Q: The target is a tetratricopeptide repeat protein from Actinomycetes: MLLWPIRWRTPRAAIDLGDRLSSRGDLDGALRAFQRAMDSNDYHCRPGGAWWMANLLKRQGDRDAAQACYQRAIDSRHEAWAPRAATDLADMLIEQGHTAMACSYYQLAITYGDPANPDSIWARRAQERLDALLARPDD

The starting nanobody, numbered sequentially, is: EVQLVESGGGLVQTGDSLRLSCAASGSISSFDLTAWFRQAPGKQRELVARVDNLGRTNYADFAKVRFTISRDTAKQTVYLQMSSLRPEDTAVYYCAVLKDFSLYWGQGTQVTVSS

Here is the predicted structure of the unmutated complex.
Amino acid sequence: MLLWPIRWRTPRAAIDLGDRLSSRGDLDGALRAFQRAMDSNDYHCRPGGAWWMANLLKRQGDRDAAQACYQRAIDSRHEAWAPRAATDLADMLIEQGHTAMACSYYQLAITYGDPANPDSIWARRAQERLDALLARPDD
Amino acid sequence: EVQLVESGGGLVQTGDSLRLSCAASGSISSFDLTAWFRQAPGKQRELVARVDNLGRTNYADFAKVRFTISRDTAKQTVYLQMSSLRPEDTAVYYCAVLKDFSLYWGQGTQVTVSS
């Protein structure tokens, strides 16, 4: 009986593994799995892995590293992941009191998405949040 | 830093038209967002109209038919053309700009619509 070595996992499988490991508390394992997806050539899983890693780093309180990973997903210009990552980064910046920066990332989500398209839920959400921020008195 | 100066406000009568101007100290084509807001006495500030760096516009419901936002890149000026003015349009009108992760506001221009 031949024992085959463990071969390369697909980028999608790496994301799924990372999610399972995170849910079980193996955070170092989860980060390594998401990094594999981010290092792949897969058009969808590369920015998707960046988004998953950013969320995990944010939960661990590493906001600088989280922002860098969100930015990788944003820079991909992926039609779904870029608007989503920009919206989530803006939300995180609001929690930190960085309102002007958050407004700029909400506007990026709007620019890369199309809020008139009903399927562009993240662009529409970003527009709603930007409008609310700009309507408030100066803070 | 971007400096913004609004002008064109004043006292007008119901049904009149008025054009507000927002002169900018920088290239308006590089702004991520340019918007007009207004604030009536005792009310919260509210969006009137916006234009992004792709030229896409969005309007508040009260403004969709009567107001038009536009840009003149030769004069580095953003306009708000207001028509069919009503007493409810009485407010201080502000321009706002997002550029390079910063938000800038003008000082505002008063529009008063008499019945």
């Amino acid at each position: 009986m031949l024992l085959w070595p463990i071969r390369w996992r697909t980028p999608r499988a790496a994301i799924d593994l990372g999610d399972r490991l995170s849910s079980r508390g193996d955070l170092d394992g989860a980060l390594r799995a998401f990094q594999r997806a981010m290092d792949s050539n897969d058009y969808h899983c590369r920015p998707g892995g960046a988004w998953w890693m950013a969320n995990l780093l944010k939960r661990q309180g590493d906001r600088d590293a989280a922002q860098a990973c969100y930015q990788r997903a944003i820079d991909s210009r992926h039609e779904a992941w870029a608007p989503r990552a920009a919206t989530d980064l803006a939300d995180m910046l609001i929690e930190q009191g960085h309102t002007a920066m958050a407004c700029s990332y909400y506007q990026l989500a709007i620019t890369y998405g199309d809020p008139a398209n009903p399927d562009s839920i993240w662009a529409r959400r970003a527009q709603e949040r930007l409008d609310a921020l700009l309507a408030r008195p100066d803070d | 830093e971007v400096q913004l100066v609004e002008s064109g406000g004043g006292l007008v009568q119901t049904g009149d038209s008025l054009r507000l101007s927002c002169a900018a100290s920088g290239s308006i084509s590089s702004f991520d967002l340019t918007a007009w807001f207004r604030q009536a006495p005792g009310k919260q500030r509210e969006l009137v109209a916006r234009v992004d760096n792709l030229g896409r516009t969005n309007y508040a419901d009260f403004a969709k038919v009567r107001f038009t936002i536009s840009r003149d890149t030769a004069k580095q000026t953003v306009y708000l053309q207001m028509s069919s003015l009503r007493p409810e349009d009485t407010a201080v009108y502000y321009c706002a700009v997002l550029k390079d992760f910063s938000l800038y506001w003008g000082q505002g221009t008063q529009v008063t619509v008499s019945s």

A: All structures and binding outcomes here are computed predictions, not measurements.

Q: Is predicted binding diminished in the R56T/S102K variant?

A: Yes, so the baseline stays. The binder's Arg56, in CDR2, hydrogen-bonds to the backbone of target Ile110, while Ser102, in CDR3, only grazes the target. The variant has no reliable pose. Threonine may be too short to replace arginine, but either swap could be responsible.

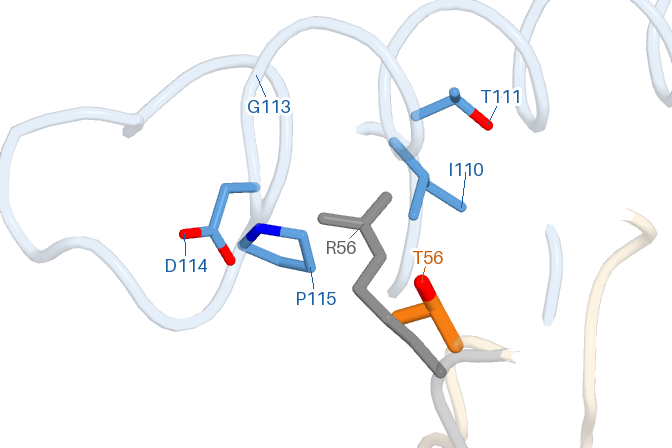
R56T near target Ile110, Thr111 and Asp114, with the old side chain gray, the new one orange and target residues blue. Throughout, dashed lines are the polar contacts of just the one model drawn; the discussion ignores those that don't recur across predictions.

Q: What happens to predicted affinity when L33M/L98I is introduced?

A: It rises, and this becomes the baseline. Met33, in CDR1, rests on target Gln107 as leucine did. In CDR3, Ile98 keeps leucine's contact with target Cys103 and adds Ser104 and Leu130. The binder's Phe101 gains a backbone hydrogen bond to Ser104 but leaves Met101. Isoleucine may fit this helical surface better, though the swaps share the credit.

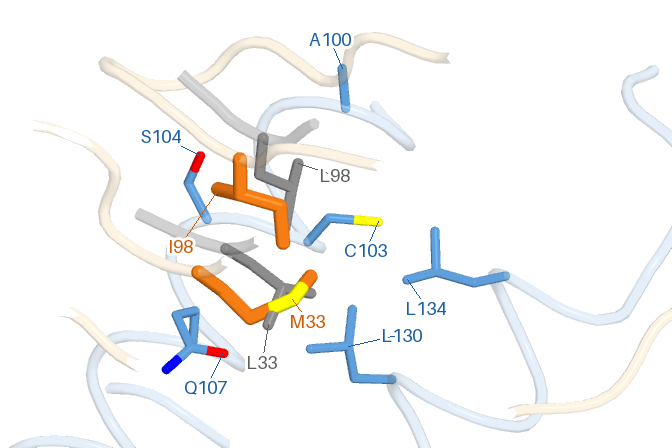
L33M/L98I beside target Cys103, Ser104, Gln107 and Leu130.

Q: Does S102G retain less predicted affinity than the baseline?

A: No, about the same, and the baseline stands. Serine brushes target Ala100 and Ser104, and glycine only Ser104, while the binder's Phe101 regains Met101. The serine side chain seems to contribute little.

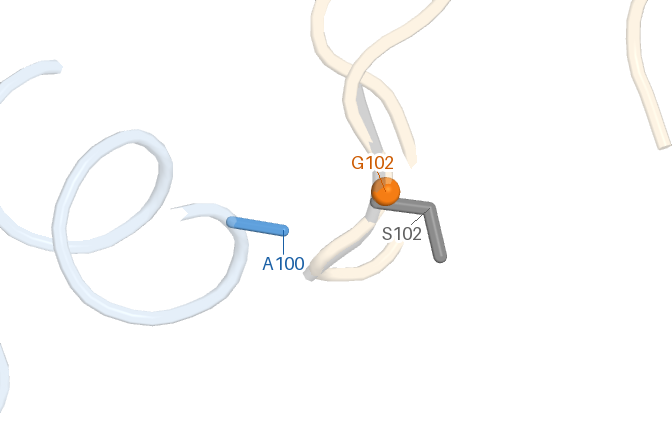
S102G near target Ala100.

Q: How would F101W/L103H change the interaction?

A: It is predicted to weaken it greatly, so both swaps are dropped. In CDR3, Phe101 lies against target Ser104 and Tyr105, and Leu103 against Leu134. No convincing pose remains. Tryptophan may be too bulky, or histidine too polar for a leucine partner.

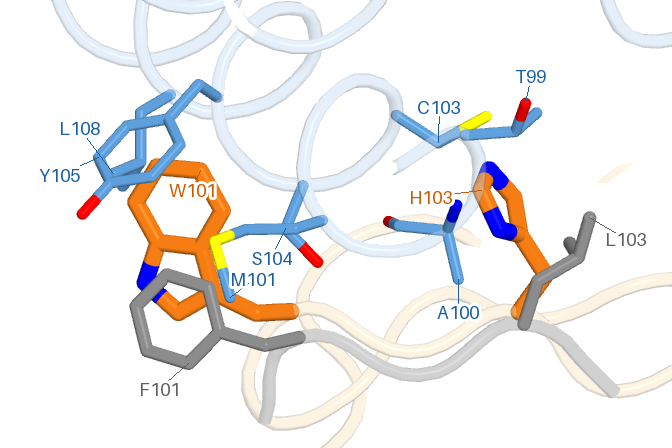
F101W/L103H laid onto the earlier design's pose, near target Ser104 and Tyr105.

Q: Up, down or flat: how does R56S/N58L affect predicted binding?

A: Down, and the baseline holds. Here the binder's Arg56 hydrogen-bonds to the backbone of target Ile110 and Thr111 and forms a salt bridge with Asp114, whereas serine merely skims Asp114. Also in CDR2, Leu58 rests against target Gln127, which asparagine hydrogen-bonded. Both swaps remove polar bonds, so either may be costly.

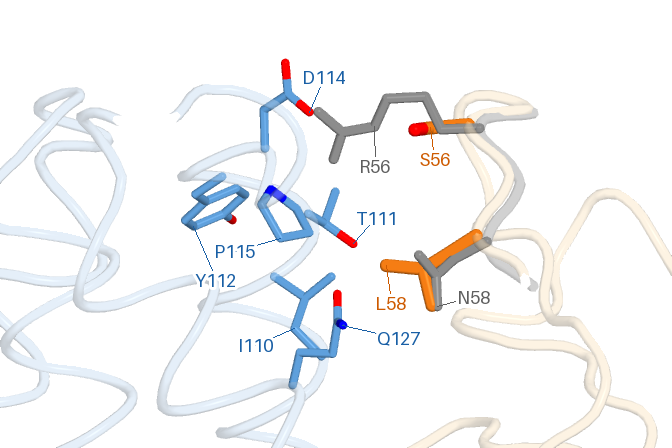
R56S/N58L among target Ile110, Thr111, Asp114 and Gln127.

Q: Is R56A/F101W a gain or a loss?

A: Seemingly a large loss in predicted binding, so it is discarded. Alanine cannot supply Arg56's hydrogen bonds or charge, and tryptophan enlarges the ring facing target Ser104 and Tyr105. Without a trustworthy pose, this step cannot separate their effects.

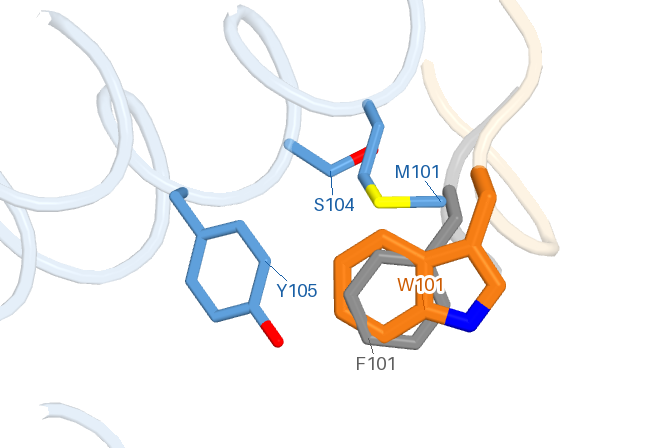
F101W beside target Met101, Ser104 and Tyr105.

Q: Is predicted binding diminished with D52S/L103I?

A: No, it is enhanced, making a new baseline. In CDR2, Asp52 hardly reaches target Gln107 and Thr111, whereas serine settles against Thr111. The binder's Ile103 keeps leucine's contact with target Leu134 and adds Ala100 and Cys103. The binder's Arg50 also gains Ile110, although Asn58 loses its bond to Gln127. Shedding a poorly paired charge and extending nonpolar contact could both help.

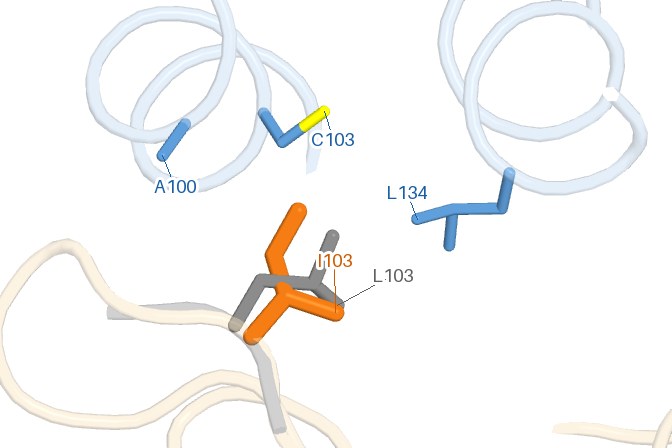
L103I against target Ala100, Cys103 and Leu134.

Q: What happens to predicted affinity with L54N?

A: It rises, and the swap joins the baseline. Leucine at this CDR2 position only leans on target Thr111. Asparagine keeps that contact and hydrogen-bonds to Thr111's backbone, while the binder's Ser52 trades its Thr111 contact for a hydrogen bond to Gln107. This end of the target helix appears to reward small polar partners.

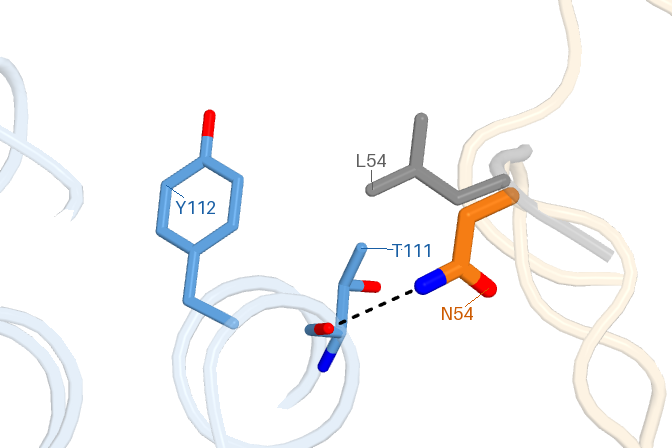
L54N near target Thr111 and Tyr112.

Q: Does N58R retain less predicted affinity than the baseline?

A: Yes, so Asn58 stays. It only brushes target Ile110, Pro115 and Gln127, while arginine contacts Gln127 and forms a salt bridge with Asp131. However, the binder's Arg50 loses Ile110 and its Gln44 loses Ala135. Arg50 already pairs with Asp131, so another arginine may crowd it.

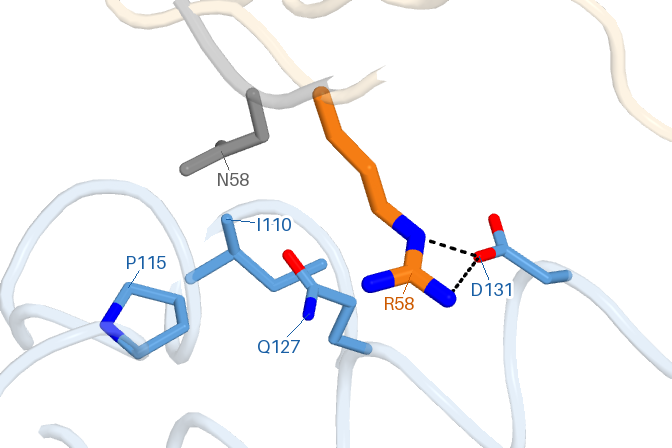
N58R among target Ile110, Pro115, Gln127 and Asp131.

Q: How would I103V change the interaction?

A: It is predicted to change little, and the baseline keeps isoleucine. The shorter valine gives up target Ala100 but holds Cys103 and Leu134, suggesting that the Ala100 contact is dispensable.

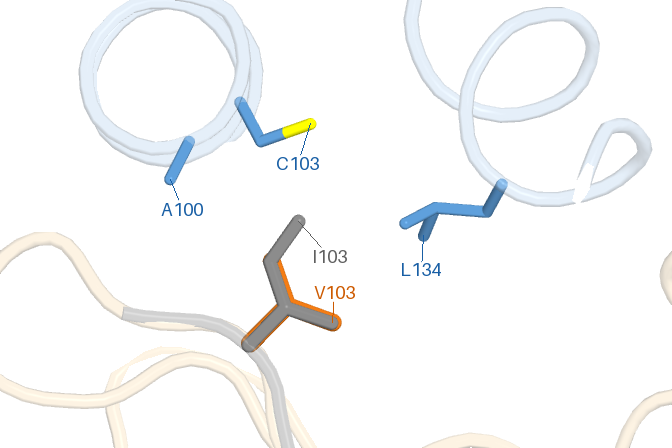
I103V beside target Ala100, Cys103 and Leu134.

Q: Up, down or flat for N54G/N58D?

A: Predicted binding goes sharply down, and neither swap is kept. The binder adopts a different pose, in which Gly54 has no lasting contact and Asp58 just grazes target Leu134. Losing Asn54's bond to target Thr111 may matter, as may placing a negative charge near Asp131's side of the site.

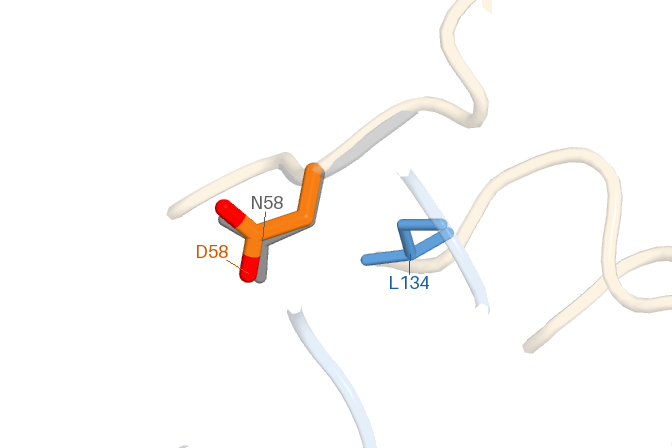
N58D near target Leu134, with the old binder laid onto the new pose.

Q: Is I103M a gain or a loss?

A: Seemingly a loss in predicted binding, leaving the baseline unchanged. Methionine touches target Cys103 and Leu134 but not Ala100, just as valine does, so those contacts don't explain the drop. Isoleucine and valine both branch close to the backbone, and that compact shape may suit this spot better than a flexible chain.

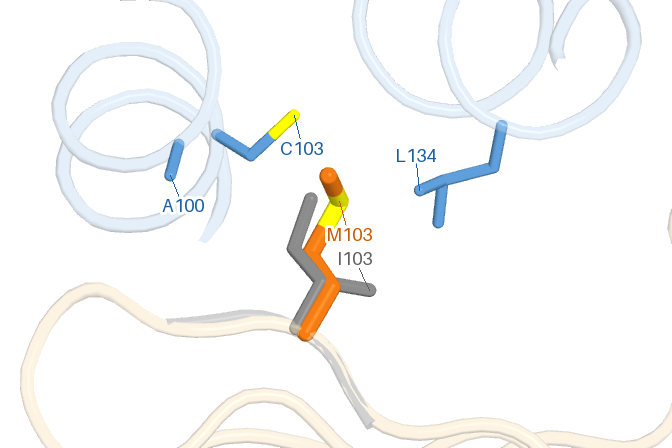
I103M beside target Ala100, Cys103 and Leu134.

Q: Is predicted binding diminished with S52Y/N58L?

A: Yes, greatly, and the baseline remains. The binder's Ser52 hydrogen-bonds to target Gln107, while Asn58 makes only glancing contact. The variant finds no dependable pose. Tyrosine may overfill serine's space, though leucine could contribute.

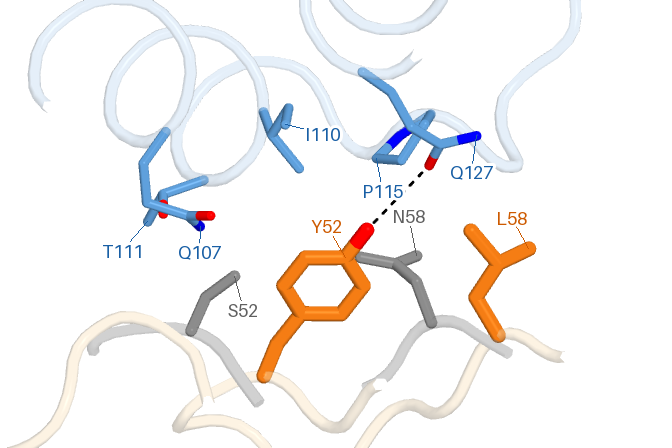
S52Y/N58L near target Gln107, Ile110, Thr111 and Gln127.

Q: What happens to predicted affinity with S52D?

A: It falls steeply, so serine stays. Restoring aspartate removes the hydrogen bond to target Gln107. The binder's Asn54 also loses Thr111 and its Arg50 loses Ile110, although Asn58 regains its bond to Gln127. A charge here seems to unsettle much of CDR2, which supports serine's part in the D52S/L103I gain.

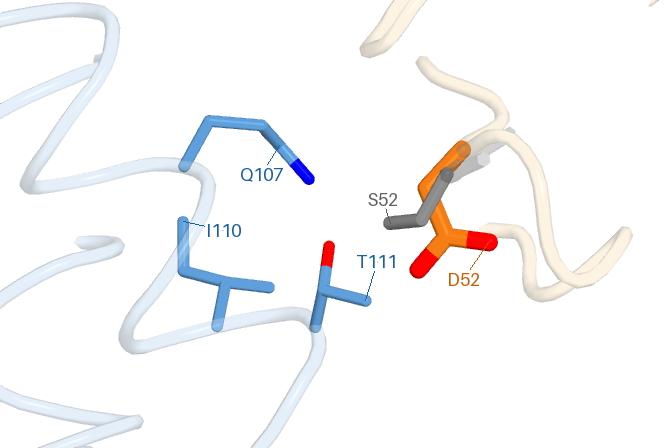
S52D near target Gln107, Ile110 and Thr111.

Q: Does F101I retain less predicted affinity than the baseline?

A: Yes, and it is set aside. Phenylalanine spans target Met101, Ser104 and Tyr105, with a backbone hydrogen bond to Ser104. Isoleucine reaches only Met101. The binder's Asp100 takes over bonding to Ser104, but the flat ring's broad contact appears hard to replace.

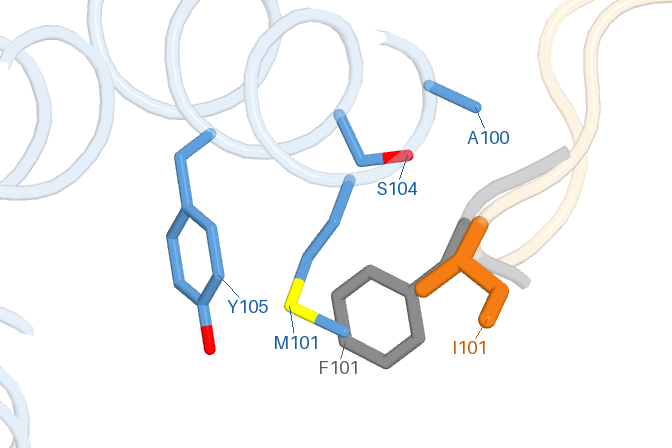
F101I near target Met101, Ser104 and Tyr105.

Q: Which design is best overall?

A: The one carrying L33M/D52S/L54N/L98I/L103I, predicted to bind far better than the start, with a confidently modelled interface: EVQLVESGGGLVQTGDSLRLSCAASGSISSFDMTAWFRQAPGKQRELVARVSNNGRTNYADFAKVRFTISRDTAKQTVYLQMSSLRPEDTAVYYCAVIKDFSIYWGQGTQVTVSS

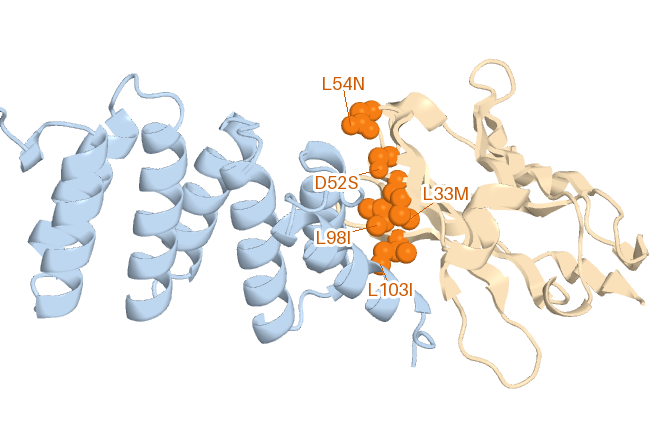
The whole final complex, with the target pale blue, the binder pale orange and side chains that differ from the start as orange spheres.

Q: What does this target want from a binder?

A: The predictions favor nonpolar CDR3 side chains against the target's helices: isoleucine at binder position 98, phenylalanine at 101, and isoleucine or valine at 103. The binder's Met33 covers target Gln107, and framework Phe37 and Trp105 cover Leu134, whose backbone hydrogen-bonds to framework Arg45.

In CDR2, they favor polar partners: Arg50 for target Asp131, a small, neutral Ser52 for Gln107, and Asn54 and Arg56 for the Thr111 backbone.

They disfavor aspartate at binder position 52, arginine at 58, isoleucine at 101 and methionine at 103. Shortening Arg56, replacing Asn58 with leucine or aspartate, and introducing Tyr52, Gly54, Trp101, Lys102 or His103 also look risky, though those swaps appear only in pairs.